# Substitutions in a minibinder against a carboxymuconolactone decarboxylase family protein

The target is a carboxymuconolactone decarboxylase family protein from Gammaproteobacteria.

Target sequence: MLQRIDFVKSHTSAFNTMLQMENYLSDISIGYKLKGLIKIRASMLNECAFCIDMHTSQARAKGESEQRIYALSAWRKSKLFNEEERIALALTEEITLTNPQDLSDQTYQQGLEQFGEKGFVEIIMQITAINAWNRIAIATRMEKSADGE

Starting binder sequence: DDDDDDDEEKELEELKKKILKRAEKKGKDAEVVEELLDKLPSDVLFYILDFADDDNIFEVIKNAAEAIK

Folding the sequences together gives this model.
């Protein structure tokens, strides 16, 4: 099956609304490396092939290792992630996968302790944004454009 | 001592170059496109690069620059 609605070409206002969210996220206190892990993990959880390709490519271009990307699917059993990263990944899972369980009190408290209230809200916004992109890409069966073409 | 700042600046310029090349391929004025790109952070440019195609990339850049202040 080919791509459905051409979201970007035919619905530019909706696309730009999502770009305004990315502008906010570009200026948050959470570093790009941690944002990258959040975006890749959420995209894996939602099985968004387009977003996995995009965000793993972006992470690799910024120096993220293949081994850490591979390990994200089993991050709880991996030694490759520090405590800050593990708390962000737990938040990513529990906020993305709201059914049957929502964000646990333990992970909520760990998130507040690790990131403070402002940083925690910024992580919530990053998780929300990537989930929205995942939904858009999946619903419209988006395919990645060729580089520079 | 922050190597991340240097890496981000280089990435931003690489993203701008890629987008500029595509817009010039469609006949757009390089100076106009570059001025619009200078208003946009790298995260936004990265989404534009991956999501827009050659037919709409200039309109996407223009609209994003107007919406993002």
């Amino acid at each position: 099956m080919l791509q459905r609605i051409d979201f970007v070409k035919s619905h530019t206002s909706a696309f730009n609304t999502m770009l305004q969210m990315e502008n906010y996220l570009s200026d948050i206190s959470i570093g790009y490396k941690l944002k990258g892990l959040i975006k890749i993990r959420a995209s894996m959880l939602n099985e968004c092939a387009f977003c996995i390709d995009m965000h793993t490519s972006q992470a690799r271009a910024k120096g993220e290792s293949e081994q850490r990307i591979y390990a994200l699917s089993a991050w709880r059993k991996s030694k490759l992630f520090n405590e800050e990263e593990r708390i962000a990944l737990a938040l990513t899972e529990e906020i993305t996968l709201t059914n049957p369980q929502d964000l646990s009190d333990q992970t909520y408290q760990q998130g507040l302790e690790q990131f403070g209230e402002k940083g925690f809200v910024e992580i919530i916004m990053q998780i929300t944004a990537i989930n929205a992109w995942n939904r858009i890409a999946i619903a419209t069966r988006m395919e990645k454009s060729a580089d520079g073409e | 001592d922050d190597d991340d700042d240097d890496d981000e600046e280089k990435e931003l310029e690489e993203l701008k170059k890629k987008i500029l090349k595509r817009a010039e391929k469609k006949g757009k004025d390089a100076e106009v496109v570059e001025e619009l790109l200078d208003k946009l952070p790298s995260d936004v440019l990265f989404y534009i690069l991956d999501f827009a195609d050659d037919d709409n990339i200039f309109e996407v850049i223009k609209n994003a620059a107007e919406a993002i202040k």

All structures and binding effects described here come from computation rather than experiment.

## Variant 1

Problem: What follows from changing the binder's I to M at position 48, in helix 3, and A to I at position 64, in helix 4?

Solution: The pair is predicted to be tolerated without improving binding, so the starting design remains the incumbent, the best design so far. Binder M48 rests against target L19, as the isoleucine does. Binder A64 only grazes target N16 and L19, whereas the larger I64 reaches L19 and Q20. Meanwhile binder V44 loses its contact with target L19, so packing may be redistributed rather than increased.

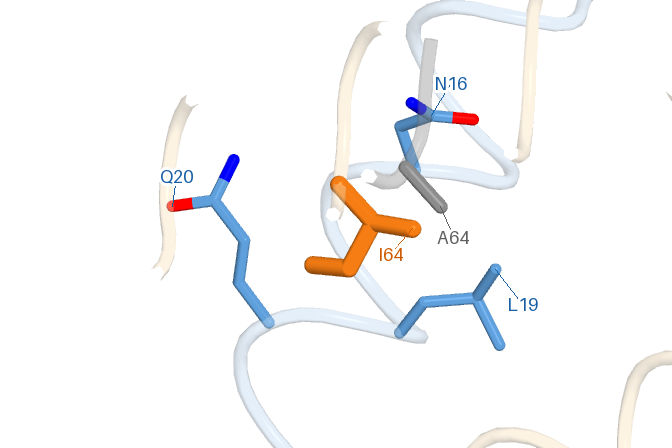
A to I at position 64, with the old side chain in gray, the new one in orange, and target N16, L19 and Q20 in blue. Here and below, any dashes link polar atoms that lie close in one sampled model; the text counts only contacts that most of the models share.

## Variant 2

Problem: How does the binder respond to F to M at position 46, in helix 3?

Solution: Predicted binding is about the same, and the incumbent stays. The ring of binder F46 lies against target M54 and Q58, while methionine keeps only Q58. Hydrogen bonds appear from binder Y47 to target E22 and from binder D50 to target Q58, possibly offsetting the lost packing.

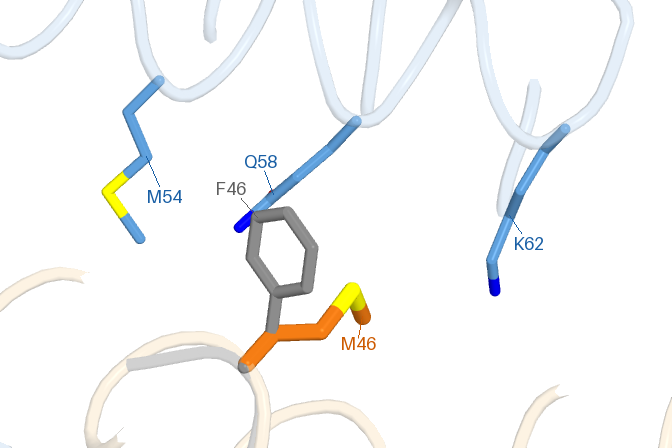
F to M at position 46, beside target M54, Q58 and K62.

## Variant 3

Problem: What is the effect of P to L at position 41, in the loop before helix 3, together with F to L at position 46?

Solution: This variant is a poorer predicted binder and is dropped. In the incumbent, binder P41 touches target N23 and S26, and binder F46 touches target M54 and Q58. The variant cannot be placed reliably on the target, so its contacts are unknown. Proline restricts the backbone, and losing it might loosen the approach to helix 3, but this variant alone cannot separate the substitutions.

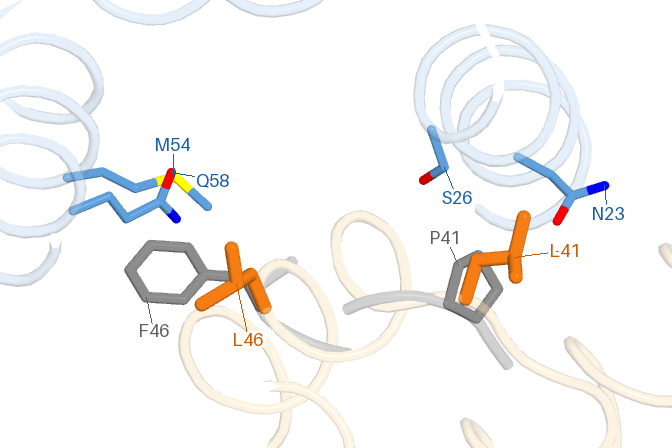
P to L at position 41 and F to L at position 46, with target N23, S26, M54 and Q58.

## Variant 4

Problem: What does F to L at position 46 do by itself?

Solution: It is predicted to be neutral and is not adopted. Like methionine, leucine keeps target Q58 and gives up M54, and the same hydrogen bonds appear from binder Y47 and D50. An aromatic ring therefore seems dispensable here. The damage in variant 3 probably involves the substitution of binder P41, alone or in combination with this one.

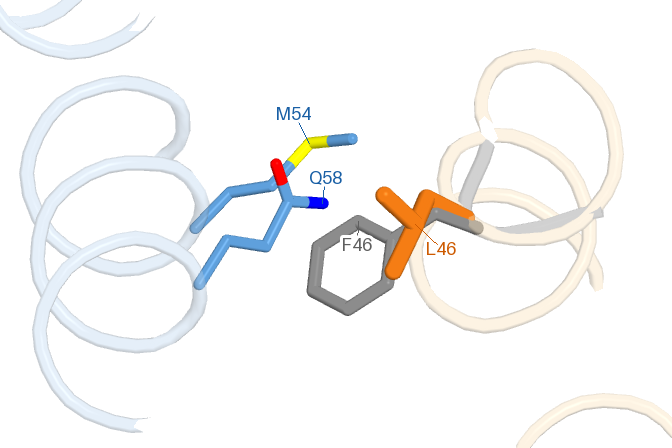
F to L at position 46, next to target M54 and Q58.

## Variant 5

Problem: How does D to N at position 54, in the binder loop after helix 3, compare with the incumbent?

Solution: The two are comparable predicted binders, so the incumbent stands. Neither aspartate nor asparagine makes a lasting contact with the target, which may be why removing the charge while keeping the shape matters little.

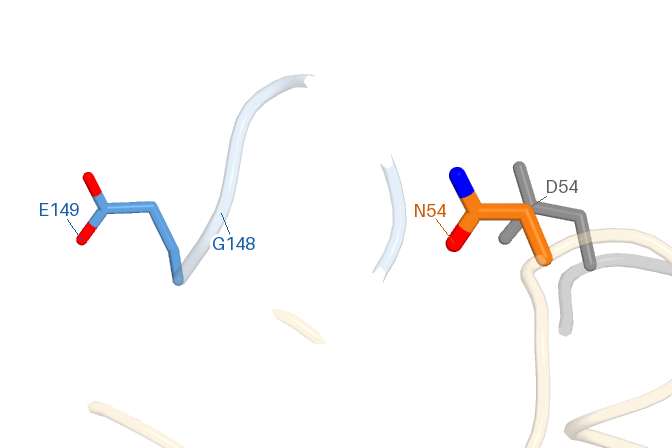
D to N at position 54, shown with target G148 and E149.

## Variant 6

Problem: What happens with V to Q at position 44, in helix 3?

Solution: The substitution is predicted to be damaging and is discarded. Binder V44 nestles among target L19, E22 and N23. No dependable bound structure emerges for the glutamine variant, but a longer, polar side chain plausibly fits badly in a space that suits a compact, nonpolar one.

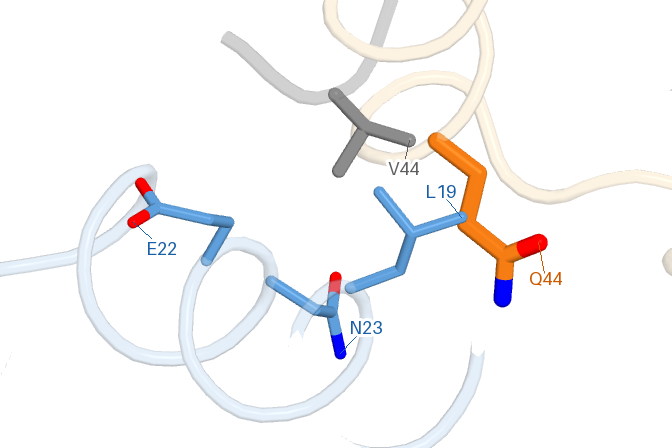
V to Q at position 44, among target L19, E22 and N23.

## Variant 7

Problem: Helix 3 receives F to W at position 46 and I to D at position 48. How does the design fare?

Solution: It is a poorer predicted binder, and neither substitution is kept. Binder F46 originally meets target M54 and Q58, and binder I48 meets target L19; the new arrangement is uncertain. Burying a carboxylate against leucine is usually costly, whereas the methionine tolerated in variant 1 is still nonpolar. Tryptophan might also be too bulky, so either substitution could be responsible.

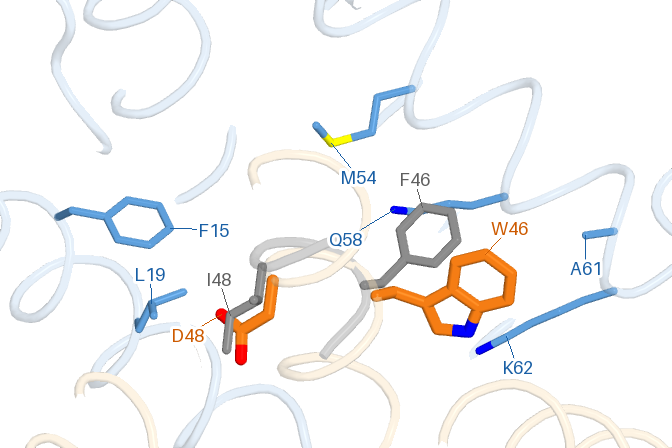
F to W at position 46 and I to D at position 48, with target residues including L19, M54 and Q58.

## Variant 8

Problem: What does A to I at position 64 do by itself?

Solution: It is predicted to be tolerated, with no gain to displace the incumbent. Isoleucine again turns alanine's marginal approach into packing with target L19 and Q20. Binder D55 also gains a salt bridge to target K9, but binder V44 and I68 both lose target L19. As in variant 1, the larger side chain may simply take surface from its neighbours.

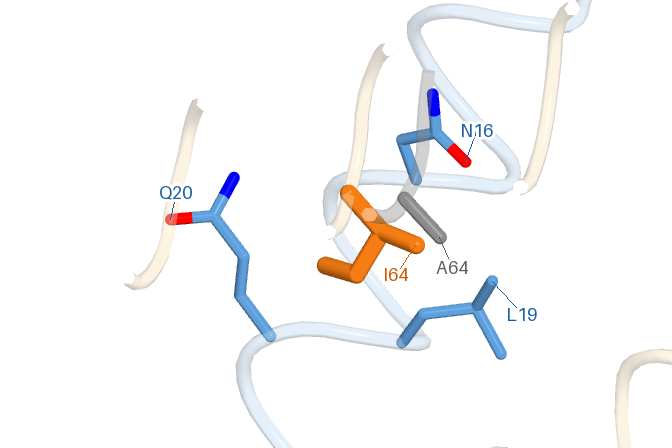
A to I at position 64, near target N16, L19 and Q20.

## Variant 9

Problem: What comes of combining V to L at position 44 with A to T at position 64?

Solution: The combination is predicted to be damaging and is set aside. Its contacts cannot be modelled with confidence. Binder V44 sits against target L19, E22 and N23, while binder A64 hardly reaches the target. Together with variant 6, this suggests that position 44 has little room for a longer side chain, even a nonpolar one, although the threonine may contribute.

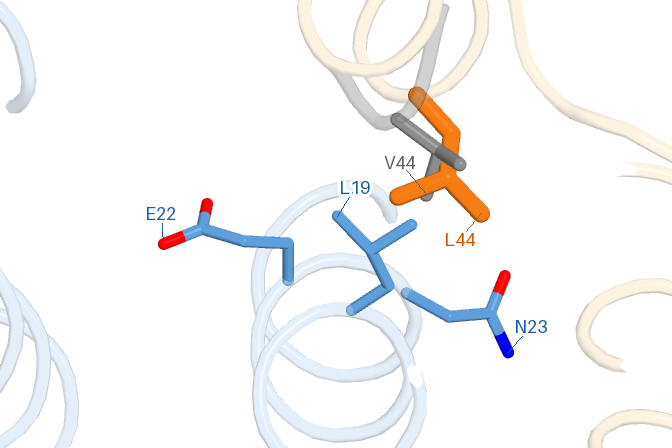
V to L at position 44, with target L19, E22 and N23.

## Variant 10

Problem: How does the binder respond to R to S at position 22, in helix 1, and N to T at position 63, in helix 4?

Solution: Predicted binding is essentially unchanged, and the incumbent remains. Binder R22 only brushes target G148, and serine has no stable contact. Binder T63 exchanges the asparagine's packing against target T12 for a hydrogen bond to target N16. Other polar contacts appear, including a salt bridge from binder D50 to target K144, so added contacts need not mean a better design.

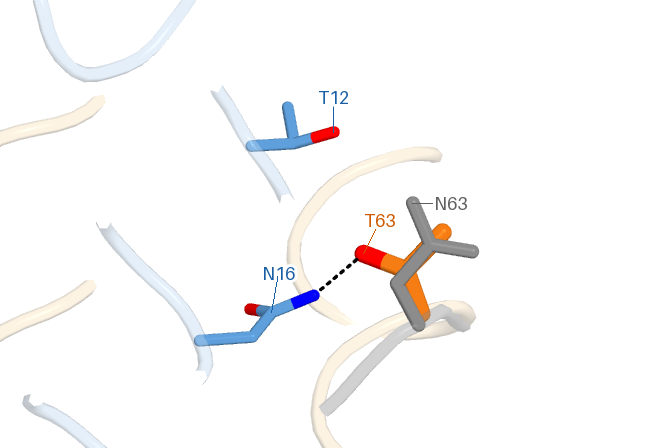
N to T at position 63, beside target T12 and N16.

## Variant 11

Problem: What is the effect of R to L at position 22 with F to R at position 51, in helix 3?

Solution: A poorer predicted binder results, and it is not retained. Binder F51 occupies a hydrophobic pocket formed by target V8, F15, F50, M54, W133 and M142. The variant has no trustworthy placement, but charged arginine is an unlikely match for that pocket. Since binder R22 is peripheral, position 51 is the likelier cause, though it is not tested alone.

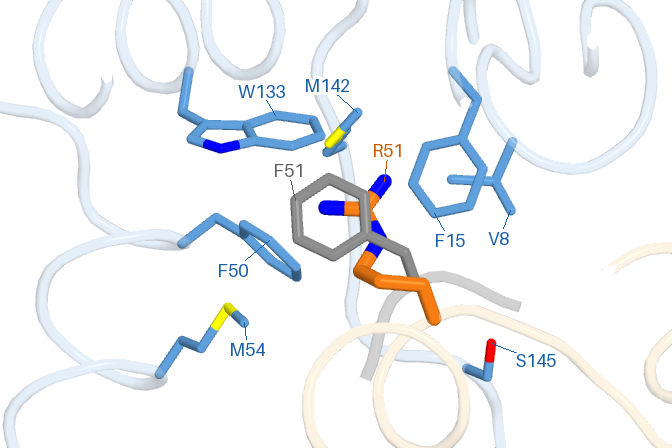
F to R at position 51, with target residues including V8, F15, F50, M54, W133 and M142.

## Variant 12

Problem: What happens with E to L at position 11, in helix 1?

Solution: The substitution is predicted to be tolerated, leaving the incumbent in place. Binder E11 both lies against target K62 and forms a salt bridge with it; leucine keeps only the packing. Binder D43 now pairs with that lysine, and binder D4 touches target Y32, which may compensate.

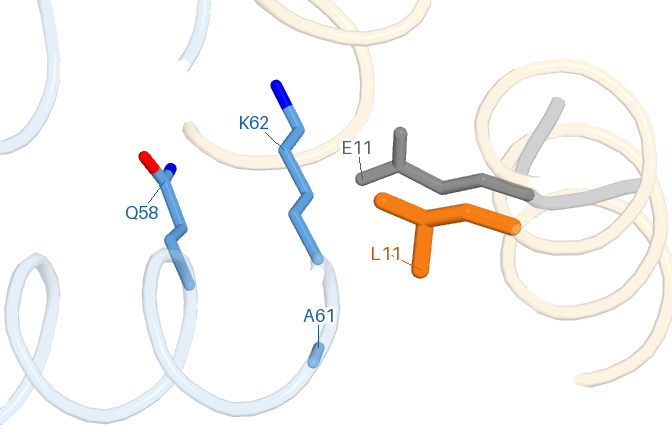
E to L at position 11, near target Q58, A61 and K62.

## Variant 13

Problem: How does the design fare with F to Y at position 46 and A to I at position 52, in the loop after helix 3?

Solution: The pair is predicted to be damaging and goes no further. In the incumbent, binder F46 contacts target M54 and Q58, and binder A52 skims target V8 and S145. Tyrosine's hydroxyl or isoleucine's bulk beside binder F51 could disturb the fit, but without a reliable complex the cause stays open.

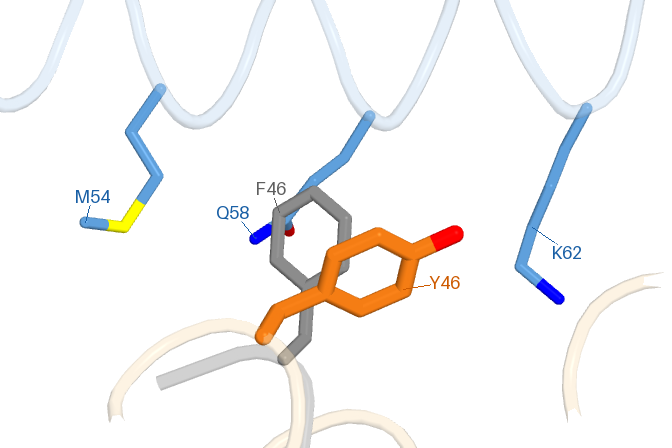
F to Y at position 46, with target M54, Q58 and K62.

## Variant 14

Problem: What follows from R to H at position 22 and D to F at position 54?

Solution: The variant is a poorer predicted binder, so the incumbent holds. Binder R22 scarcely meets target G148, binder D54 has no persistent partner, and the variant's position on the target is unresolved. The contacts do not explain this result.

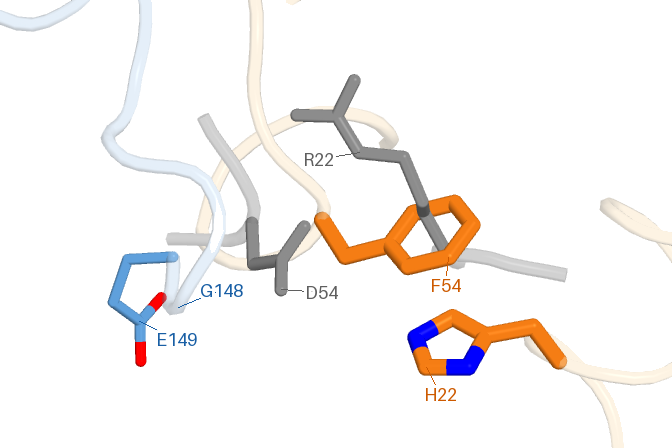
D to F at position 54 and R to H at position 22, with target G148 and E149.

## Variant 15

Problem: What is the effect of E to Y at position 11?

Solution: It is predicted to be advantageous, and this variant becomes the incumbent. Tyrosine gives up the salt bridge to target K62 but still lies against that lysine and also reaches target A61. A broad ring may cover the alanine methyl and the lysine's hydrocarbon stem more fully than glutamate or leucine can.

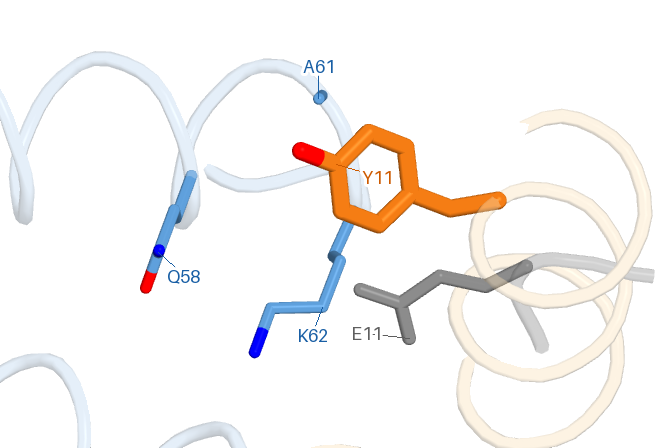
E to Y at position 11, beside target Q58, A61 and K62.

## Variant 16

Problem: With binder Y11 in place, what comes of D to V at position 7, in helix 1, and F to L at position 46?

Solution: This is a far better predicted binder, and both substitutions enter the incumbent. Binder D7 touches only target K62, while V7 also meets target Y32, plausibly extending the nonpolar patch beside binder Y11. Binder F46 contacts only target Q58 in this background, whereas L46 reaches M54 as well. Binder D4 gains a hydrogen bond to target Y32, and binder D43 gains one to target Q58 while moving its salt bridge from target K35 to K39.

The neutral result for leucine in variant 4 hints that valine matters. That variant lacks binder Y11, however, so neither substitution can take sole credit.

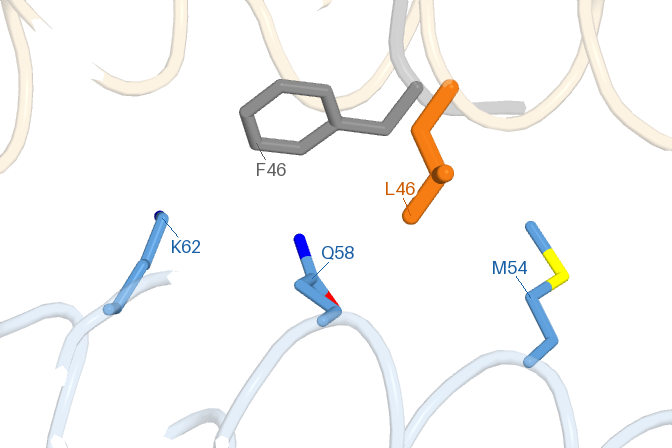
F to L at position 46, with target M54, Q58 and K62.

## What the target wants from a binder

The best design overall is variant 16, which carries D to V at position 7, E to Y at position 11 and F to L at position 46. It is a far better predicted binder than the start, with a confidently modelled interface.

Final binder sequence: DDDDDDVEEKYLEELKKKILKRAEKKGKDAEVVEELLDKLPSDVLLYILDFADDDNIFEVIKNAAEAIK

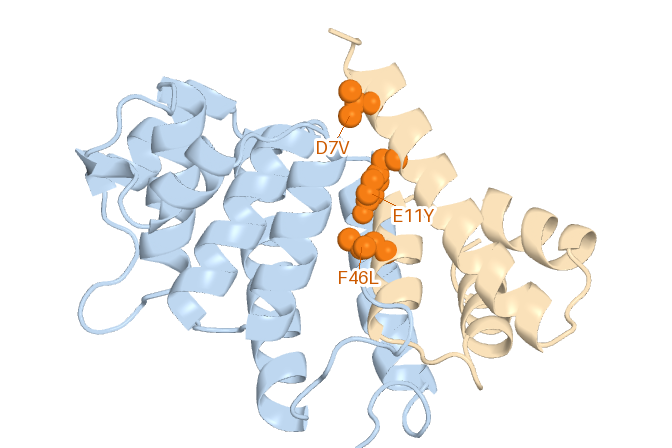
The whole final complex, with the target in pale blue, the binder in pale orange and the side chains that differ from the start as orange spheres.

The predictions favor a largely hydrophobic face on binder helix 3. Aromatic F51 fills the pocket around target F15, F50 and W133, while binder Y47, never substituted, lies against target M54 and W133 and hydrogen-bonds to H55. Along target L19 to S26, the binder appears best served by proline at 41, compact valine at 44 and a nonpolar residue at 48, supported by I68.

The predicted gains come with an aromatic ring at binder position 11 against target A61 and K62, followed by a small hydrophobic residue at binder position 7, against target Y32 and K62, together with leucine at binder position 46. Binder D4, E8 and D43 supply the surrounding polar contacts.

The predictions disfavor lengthening binder position 44, replacing P41, placing charge at 48 or 51, and enlarging the ring at 46 or the loop residues at 52 and 54. Apart from glutamine at 44, these cautions rest on paired substitutions and remain inferences.